Interviewer: The target is the bacterial plasmid maintenance system killer protein: MIRTIKHTGLKRLFERDETKGLPADKIKRIKAILFALETATSPEQLNLFPGARVHPLKGDLKGYWSASVSGNWRIIFRYDEGDVYDVDLVDYH

The starting design is a nanobody, numbered sequentially along its chain: QLQLVESGGGLVQAGGSMRLSCAASRNIINLLMGWHRQAPGKQRELVAKIKLTRTDYADSVKGRFTISRDNTKNTVYLQMNSLKVEDTAVYYCAAFDGSDVRTYWGQGTQVTVSS

A model of the two together, with the target as the first chain:
């Protein structure tokens, strides 16, 4: 279950179903990923989304996982025993 | 389709208690269910959510509100204790169905907390 969301646009979408501050053409996939995070028993379950390429991060983001939304856009999060923390939307270019 | 109908709202004195109900038109066991509220002049906000046995709450209601459900009745509840004037809002039941990536909303029930 998602416990905390860092990204203001994601928090707005998740809590109020508002799309402000998010890539308009990615909203459906972002919503689907957020729902899957609510029920995920492992980060790898997000690989059901084509091209998600779910993997753990290293270095300063150790303990985080990454799932691709599209292009360079990614949802990153911490995962601990069924709970999801610090959900963020980032653009790596 | 999914229909959600809220009930149990009304007028209550500060410090009092109230229970809201949300009846669903079909099985809700695998849905993410939640209660949201919108106070006059404010944006709608998530109050509480439940998925299977897991729950989460907005900081403003932690320790005062409890979300629960009865899967045999397809009903979600919000028990609201130690009510404050700032809890005055329209309360909406919401369901997210991941299979069709759709959020369903009820029509809302008014809760008014008087001092």
């Amino acid at each position: 279950m998602i416990r905390t969301i860092k990204h203001t646009g994601l928090k707005r979408l998740f809590e109020r179903d508002e799309t402000k501050g998010l890539p308009a053409d990615k909203i459906k996939r972002i919503k689907a990923i957020l729902f899957a995070l609510e029920t995920a028993t492992s980060p790898e379950q997000l690989n059901l989304f084509p091209g998600a390429r779910v993997h753990p991060l290293k270095g300063d983001l150790k303990g985080y996982w990454s799932a691709s939304v599209s292009g360079n856009w990614r949802i990153i999060f911490r995962y601990d025993e069924g709970d999801v923390y610090d959900v963020d939307l980032v653009d790596y270019h | 389709q999914l229909q959600l109908v809220e009930s149990g709202g009304g007028l209550v004195q500060a410090g009092g208690s109230m229970r809201l109900s949300c009846a669903a038109s079909r099985n809700i066991i695998n849905l993410l269910m939640g209660w949201h509220r919108q106070a006059p002049g404010k944006q709608r906000e998530l109050v509480a959510k439940i998925k299977l046995t897991r729950t989460d709450y907005a900081d403003s209601v932690k320790g005062r509100f409890t979300i629960s459900r009865d899967n045999t009745k397809n009903t979600v509840y919000l028990q609201m204790n130690s009510l404050k004037v700032e809890d005055t809002a329209v309360y909406y039941c919401a369901a997210f169905d991941g299979s069709d990536v759709r959020t369903y909303w009820g029509q809302g029930t008014q809760v008014t907390v008087s001092s």

How does it sit?

Designer: Nothing here is measured in a lab; the structures and the verdict on each mutation are computed predictions. The binder's CDR2 lies against the target's N-terminus, with binder Lys49 and Asp56 forming salt bridges to target Glu38 and Arg3, respectively. Leu32 in CDR1, along with Phe96 and Val101 in CDR3, covers a helical stretch from target Lys28 to Glu38. The framework meets target Glu15 and Arg16.

Interviewer: True or false: F96R/G98P would cost the binder some of its binding.

Designer: False; predicted binding is retained. In CDR3, Phe96 rests against target Lys31 and Phe35. Arg96 keeps Phe35 and trades Lys31 for a salt bridge to target Glu38, while Pro98 reaches target Thr39. The new contacts bring no net gain, so the parent sequence, the best design so far, stays.

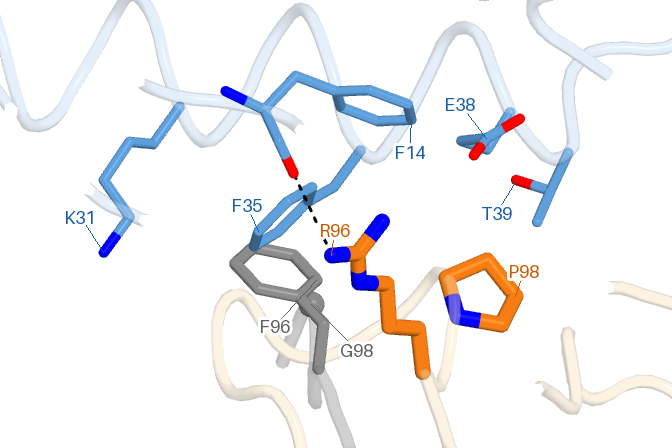
F96R/G98P, with old side chains gray, new ones orange, and target residues including Lys31, Phe35, Glu38 and Thr39 blue. Throughout, dashed lines are the polar contacts of just the one model drawn; some don't hold up in repeat predictions, and the text doesn't count them.

Interviewer: What's G98L likely to do to binding?

Designer: Likely nothing. Gly98 only grazes target Phe35, whereas leucine lies against target Ala32 and Ala36. There seems to be room for a side chain but little reward, and the mutation is dropped.

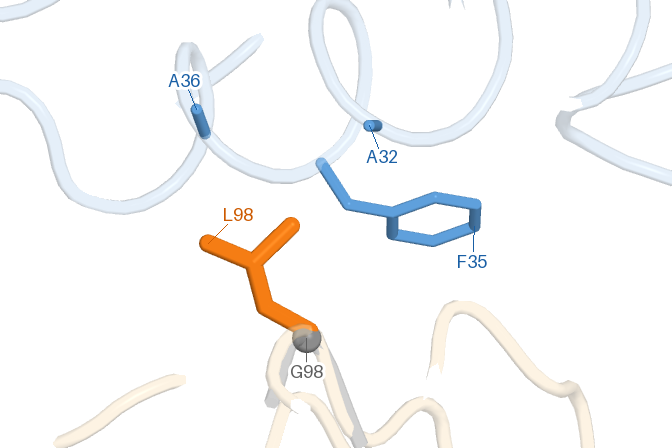
G98L beside target Ala32, Phe35 and Ala36.

Interviewer: Does the K49F variant retain less affinity than the parent sequence?

Designer: Yes, it is predicted to retain less. Besides pairing with target Glu38, Lys49 touches target Met1 and Phe14 and hydrogen-bonds to the Ile2 backbone. The variant cannot be placed reliably, plausibly because phenylalanine offers neither the charge nor the hydrogen bond. Lysine stays.

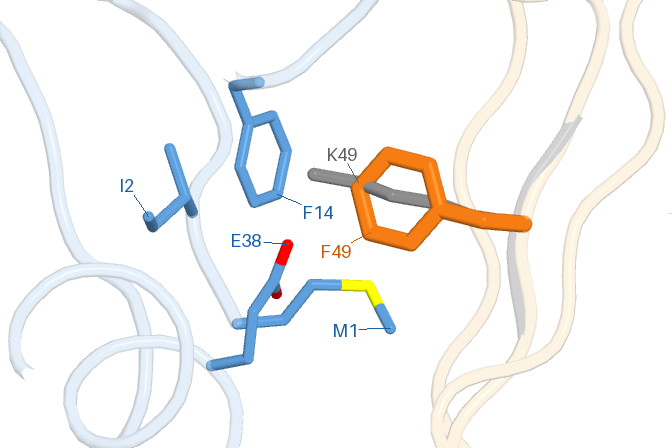
K49F laid onto the earlier pose, with target Met1, Ile2, Phe14 and Glu38.

Interviewer: What's the binding outcome of I50L/R54H?

Designer: A predicted reduction, so neither CDR2 mutation is kept. Ile50 just brushes target Met1, but Arg54 bonds to the backbone of target Glu81 and Gly82 and pairs with Asp83. Histidine, shorter and mostly neutral, may not reach them, though the variant's pose is uncertain and either mutation could be responsible.

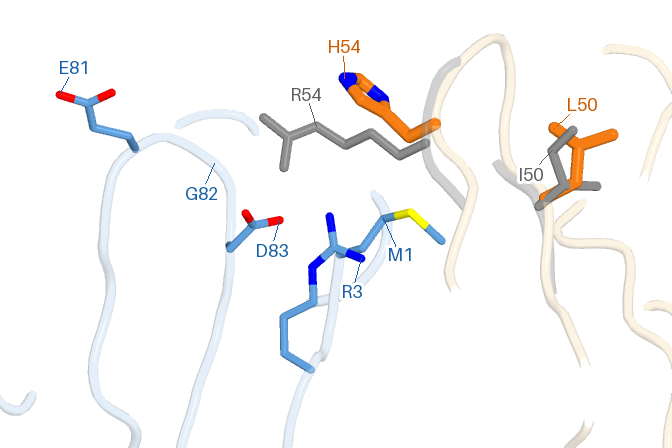
I50L/R54H with target Met1, Arg3, Glu81, Gly82 and Asp83.

Interviewer: True or false: K49V/F96V would cost some binding.

Designer: True, binding is predicted to fall, and the parent sequence stands. No dependable pose emerges. Valine cannot reproduce Lys49's salt bridge to target Glu38, and it offers target Phe35 less surface than Phe96 does, so both losses may matter.

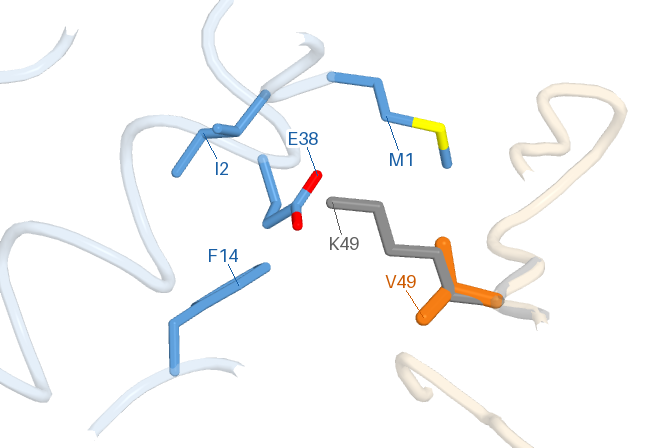
K49V laid onto the earlier pose, with target Met1, Ile2, Phe14 and Glu38.

Interviewer: What's N30Y/L32I likely to do to binding?

Designer: Likely diminish it, so both are discarded. In CDR1, Asn30 skims target Phe35, while Leu32 nestles among target Phe14, Phe35 and Glu38. Isoleucine branches closer to the backbone and may fit poorly, or tyrosine may crowd the edge; the modelled placement is too uncertain to tell.

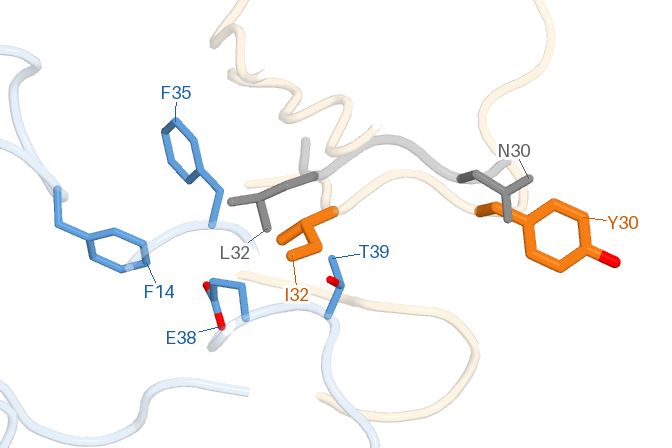
N30Y/L32I near target Phe14, Phe35, Glu38 and Thr39.

Interviewer: Does the D56E/V101W variant retain less affinity than the parent sequence?

Designer: Yes, it is expected to retain less, and it is set aside. Asp56 pairs with target Arg3, and Val101 sits against target Lys28 and Ala32. Glutamate keeps the charge but adds length, and tryptophan is much bulkier than valine. Without a trustworthy pose, a size mismatch is only an inference.

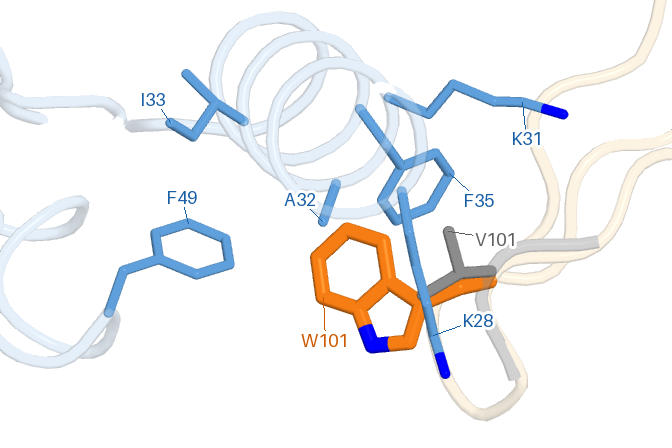
V101W laid onto the earlier pose, near target Lys28, Lys31, Ala32 and Phe35.

Interviewer: What's the binding outcome of F96Y/G98L?

Designer: A computed reduction, leaving the parent sequence unchanged. G98L alone is neutral, so suspicion falls on Tyr96 or the combination. An added hydroxyl might fit badly where Phe96 meets target Lys31 and Phe35, but there is no reliable structure to show it.

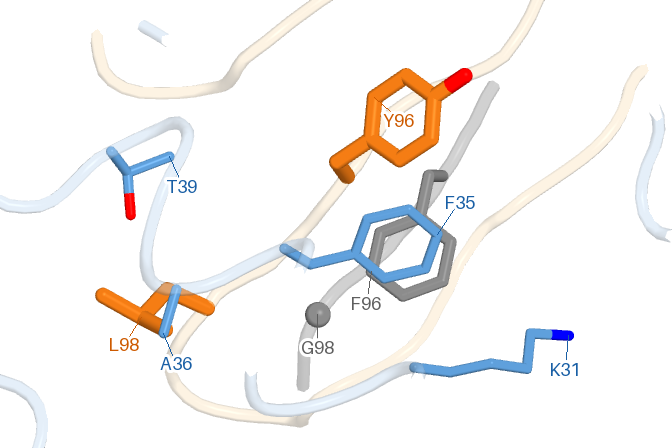
F96Y/G98L with target Lys31, Phe35, Ala36 and Thr39.

Interviewer: True or false: K51Y/D100G would cost some binding.

Designer: False; predicted binding rises greatly, and this becomes the parent sequence. Tyr51 in CDR2 touches target Thr39 as lysine does, and position 100 in CDR3 has no steady contact either way. Elsewhere, binder Thr103 gains a hydrogen bond to target Lys31. Binder Arg54 gains one to the target's Glu38 backbone, giving up its Asp83 salt bridge and Gly82 packing but escaping the like charge of Arg3. The loops may settle better, though neither mutation can be credited alone.

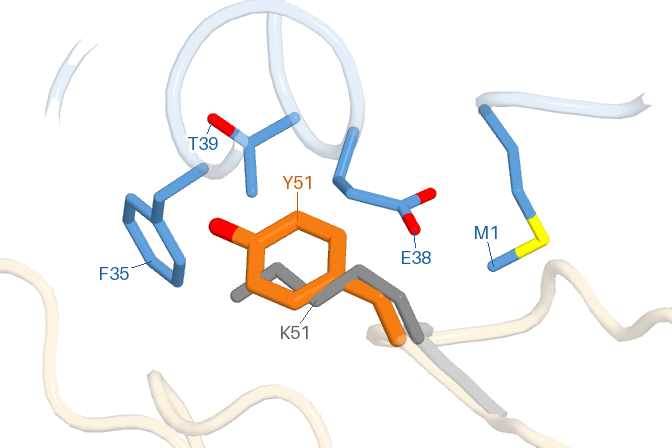
K51Y with target Met1, Phe35, Glu38 and Thr39.

Interviewer: What's L32K/F96W likely to do to binding?

Designer: Likely diminish it sharply, so neither is kept. Lys32 forms a salt bridge with target Glu38 but loses leucine's contact with target Phe35. Trp96 keeps Phe35 and loses target Lys31. The new charge pair apparently cannot make up for disturbing this largely hydrophobic patch.

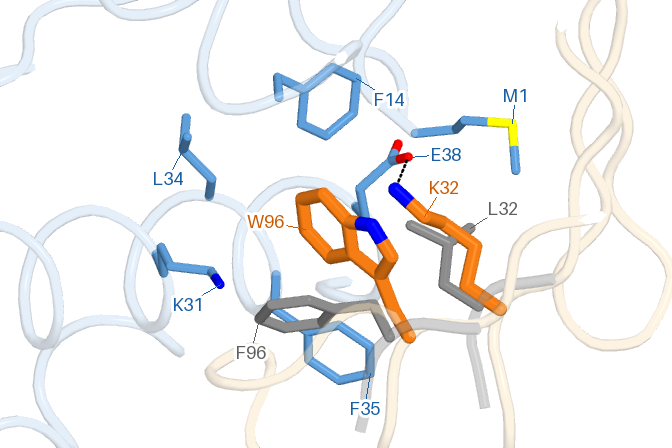
L32K/F96W with target Phe14, Lys31, Phe35 and Glu38.

Interviewer: Does the R54H/T103Y variant retain less affinity than the parent sequence?

Designer: Yes, far less in the prediction, and it is dropped. His54 still touches target Met1 but lacks arginine's hydrogen bonds to the backbone of target Glu38, Thr39 and Gly82. In CDR3, Tyr103 exchanges threonine's bond to target Lys31 for one to the Phe14 backbone and meets target Asp17, which binder Trp105 lets go. This step cannot separate the two mutations.

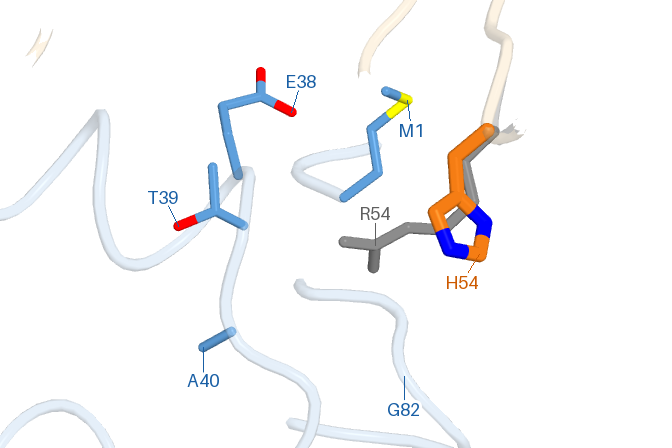
R54H with target Met1, Glu38, Thr39, Ala40 and Gly82.

Interviewer: What's the binding outcome of Y51S/T103K?

Designer: A large predicted reduction, so the parent sequence holds. Serine removes the ring lying against target Thr39, and lysine puts a positive charge where Thr103 bonds to target Lys31, itself positive. Either could hurt, but the variant has no credible pose to check.

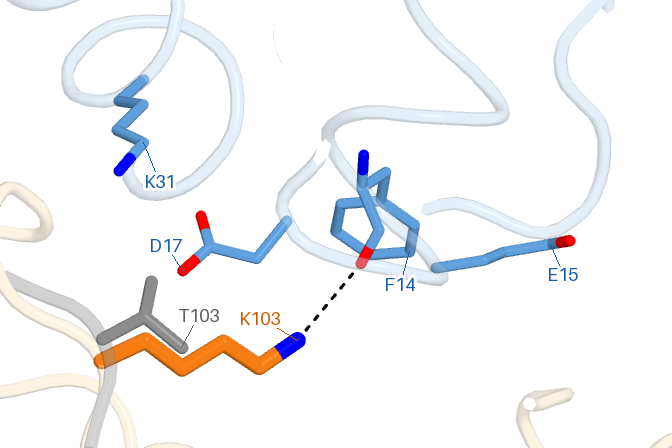
T103K with target Phe14, Glu15, Asp17 and Lys31.

Interviewer: True or false: I50Y/Y51F would cost some binding.

Designer: True, some modelled binding is lost, and the pair is rejected. Direct contacts don't explain it: position 50 still grazes target Met1, and 51 still meets target Thr39. Binder Arg54, however, leaves the target's Glu38 backbone and returns toward Asp83 and Arg3, suggesting a shift in CDR2.

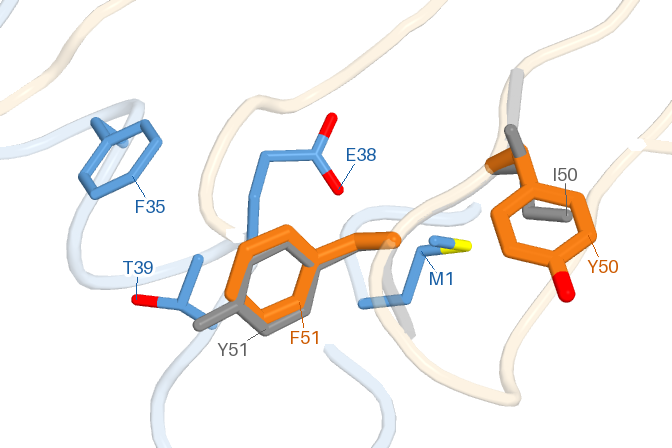
I50Y/Y51F with target Met1, Phe35, Glu38 and Thr39.

Interviewer: What's L52D/F96R likely to do to binding?

Designer: Likely enhance it, and both mutations enter the parent sequence. Position 52 in CDR2 makes no lasting target contact before or after. Arg96 leaves phenylalanine's partners, target Lys31 and Phe35, to lie against target Phe14 and hydrogen-bond to its backbone. Binder Leu32 also regains Phe14, while Val101 loses target Lys31 and Ala32. Arginine's long stem and polar tip suit that spot, but F96R/G98P is neutral in the starting design, so context or Asp52 may matter.

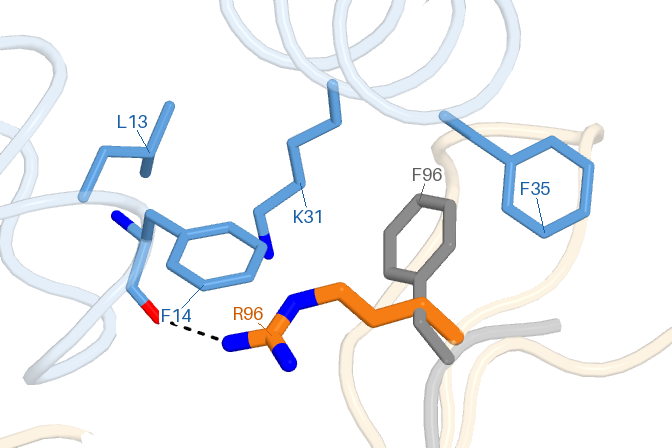
F96R with target Leu13, Phe14, Lys31 and Phe35.

Interviewer: Does the S99V variant retain less affinity than the parent sequence?

Designer: Yes, its predicted affinity is lower, so serine stays. Both side chains at this CDR3 position hardly reach the target, so the effect may be indirect. Binder Arg54 loses its bond to the target's Thr39 backbone and again sits near Arg3 and Asp83.

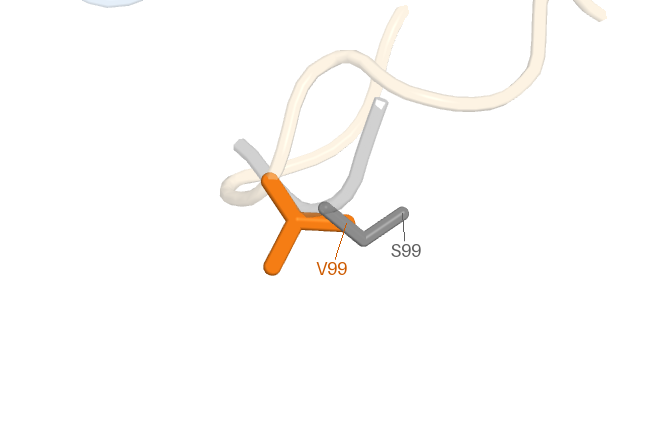
S99V, with no target residue close enough to be drawn.

Interviewer: What's the binding outcome of R96K/G100T?

Designer: An expected reduction, and neither is carried forward. Lys96 keeps the bond to target Phe14's backbone but leans on target Phe35 instead, while binder Leu32 loses Phe35 and binder Leu46 loses Phe14. Gly100 skims the target helix, whereas Thr100 makes no steady contact. Arginine's shape, glycine's flexibility or both may be missed.

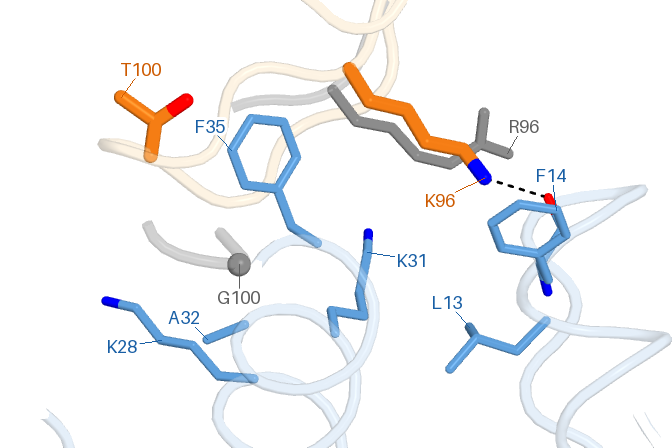
R96K/G100T with target Phe14, Lys28, Lys31, Ala32 and Phe35.

Interviewer: True or false: T103Y alone would cost some binding.

Designer: False; it gains predicted binding and is kept. Threonine's hydrogen bond to target Lys31 gives way to a ring lying against target Leu13, Asp17 and Lys31, and the broader contact probably outweighs the lost bond. That points to R54H as the trouble in R54H/T103Y, although the parent sequence differs between those steps.

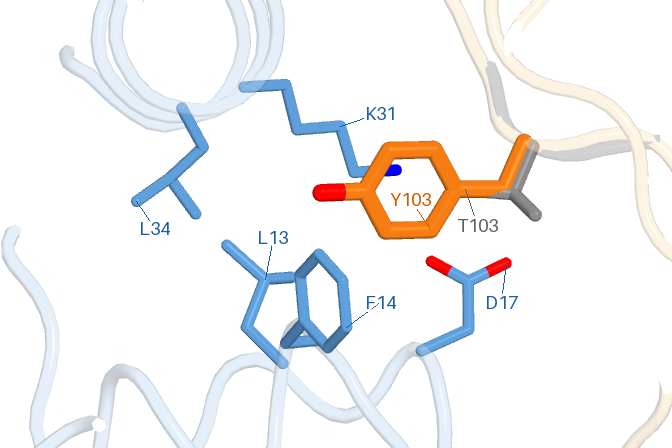
T103Y with target Leu13, Phe14, Asp17, Lys31 and Leu34.

Interviewer: Which design comes out best overall?

Designer: The one carrying K51Y/L52D/F96R/D100G/T103Y, which has a confidently modelled interface and is predicted to bind far better than the start: QLQLVESGGGLVQAGGSMRLSCAASRNIINLLMGWHRQAPGKQRELVAKIYDTRTDYADSVKGRFTISRDNTKNTVYLQMNSLKVEDTAVYYCAARDGSGVRYYWGQGTQVTVSS

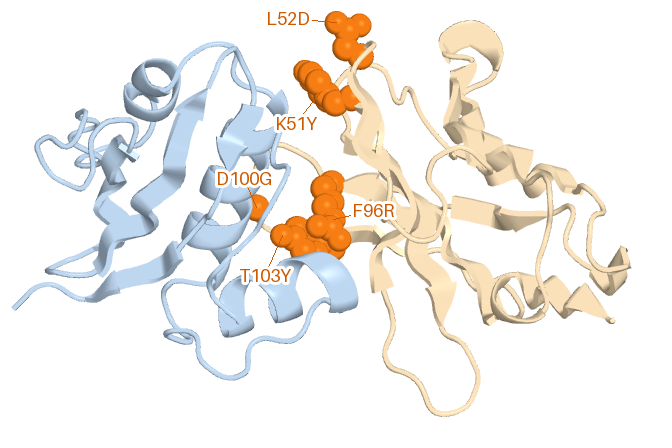
The whole final complex, with the target pale blue, the binder pale orange and side chains that differ from the start as orange spheres.

Interviewer: So what does this target want from a binder?

Designer: The predictions favor keeping Leu32 against target Phe14 and Phe35, positively charged Lys49 at target Glu38, and Asp56 opposite target Arg3. They favor a long hydrogen-bond donor, Arg54, reaching the target's backbone while staying clear of Arg3. The best design also has aromatic Tyr51 on target Thr39, Arg96 at the target's Phe14 backbone, and Tyr103 among target Leu13, Asp17 and Lys31, with the framework holding target Glu15 through Asp17. Of these choices, only Lys49 and Tyr103 are isolated by single mutations.

The predictions disfavor hydrophobic replacements at binder position 49 and valine at 99. Paired mutations also warn against histidine at 54, lysine at 32 or 103, and added bulk at 100 or 101. Extra contact at 98 earns nothing, and a new salt bridge is no guarantee of better predicted binding.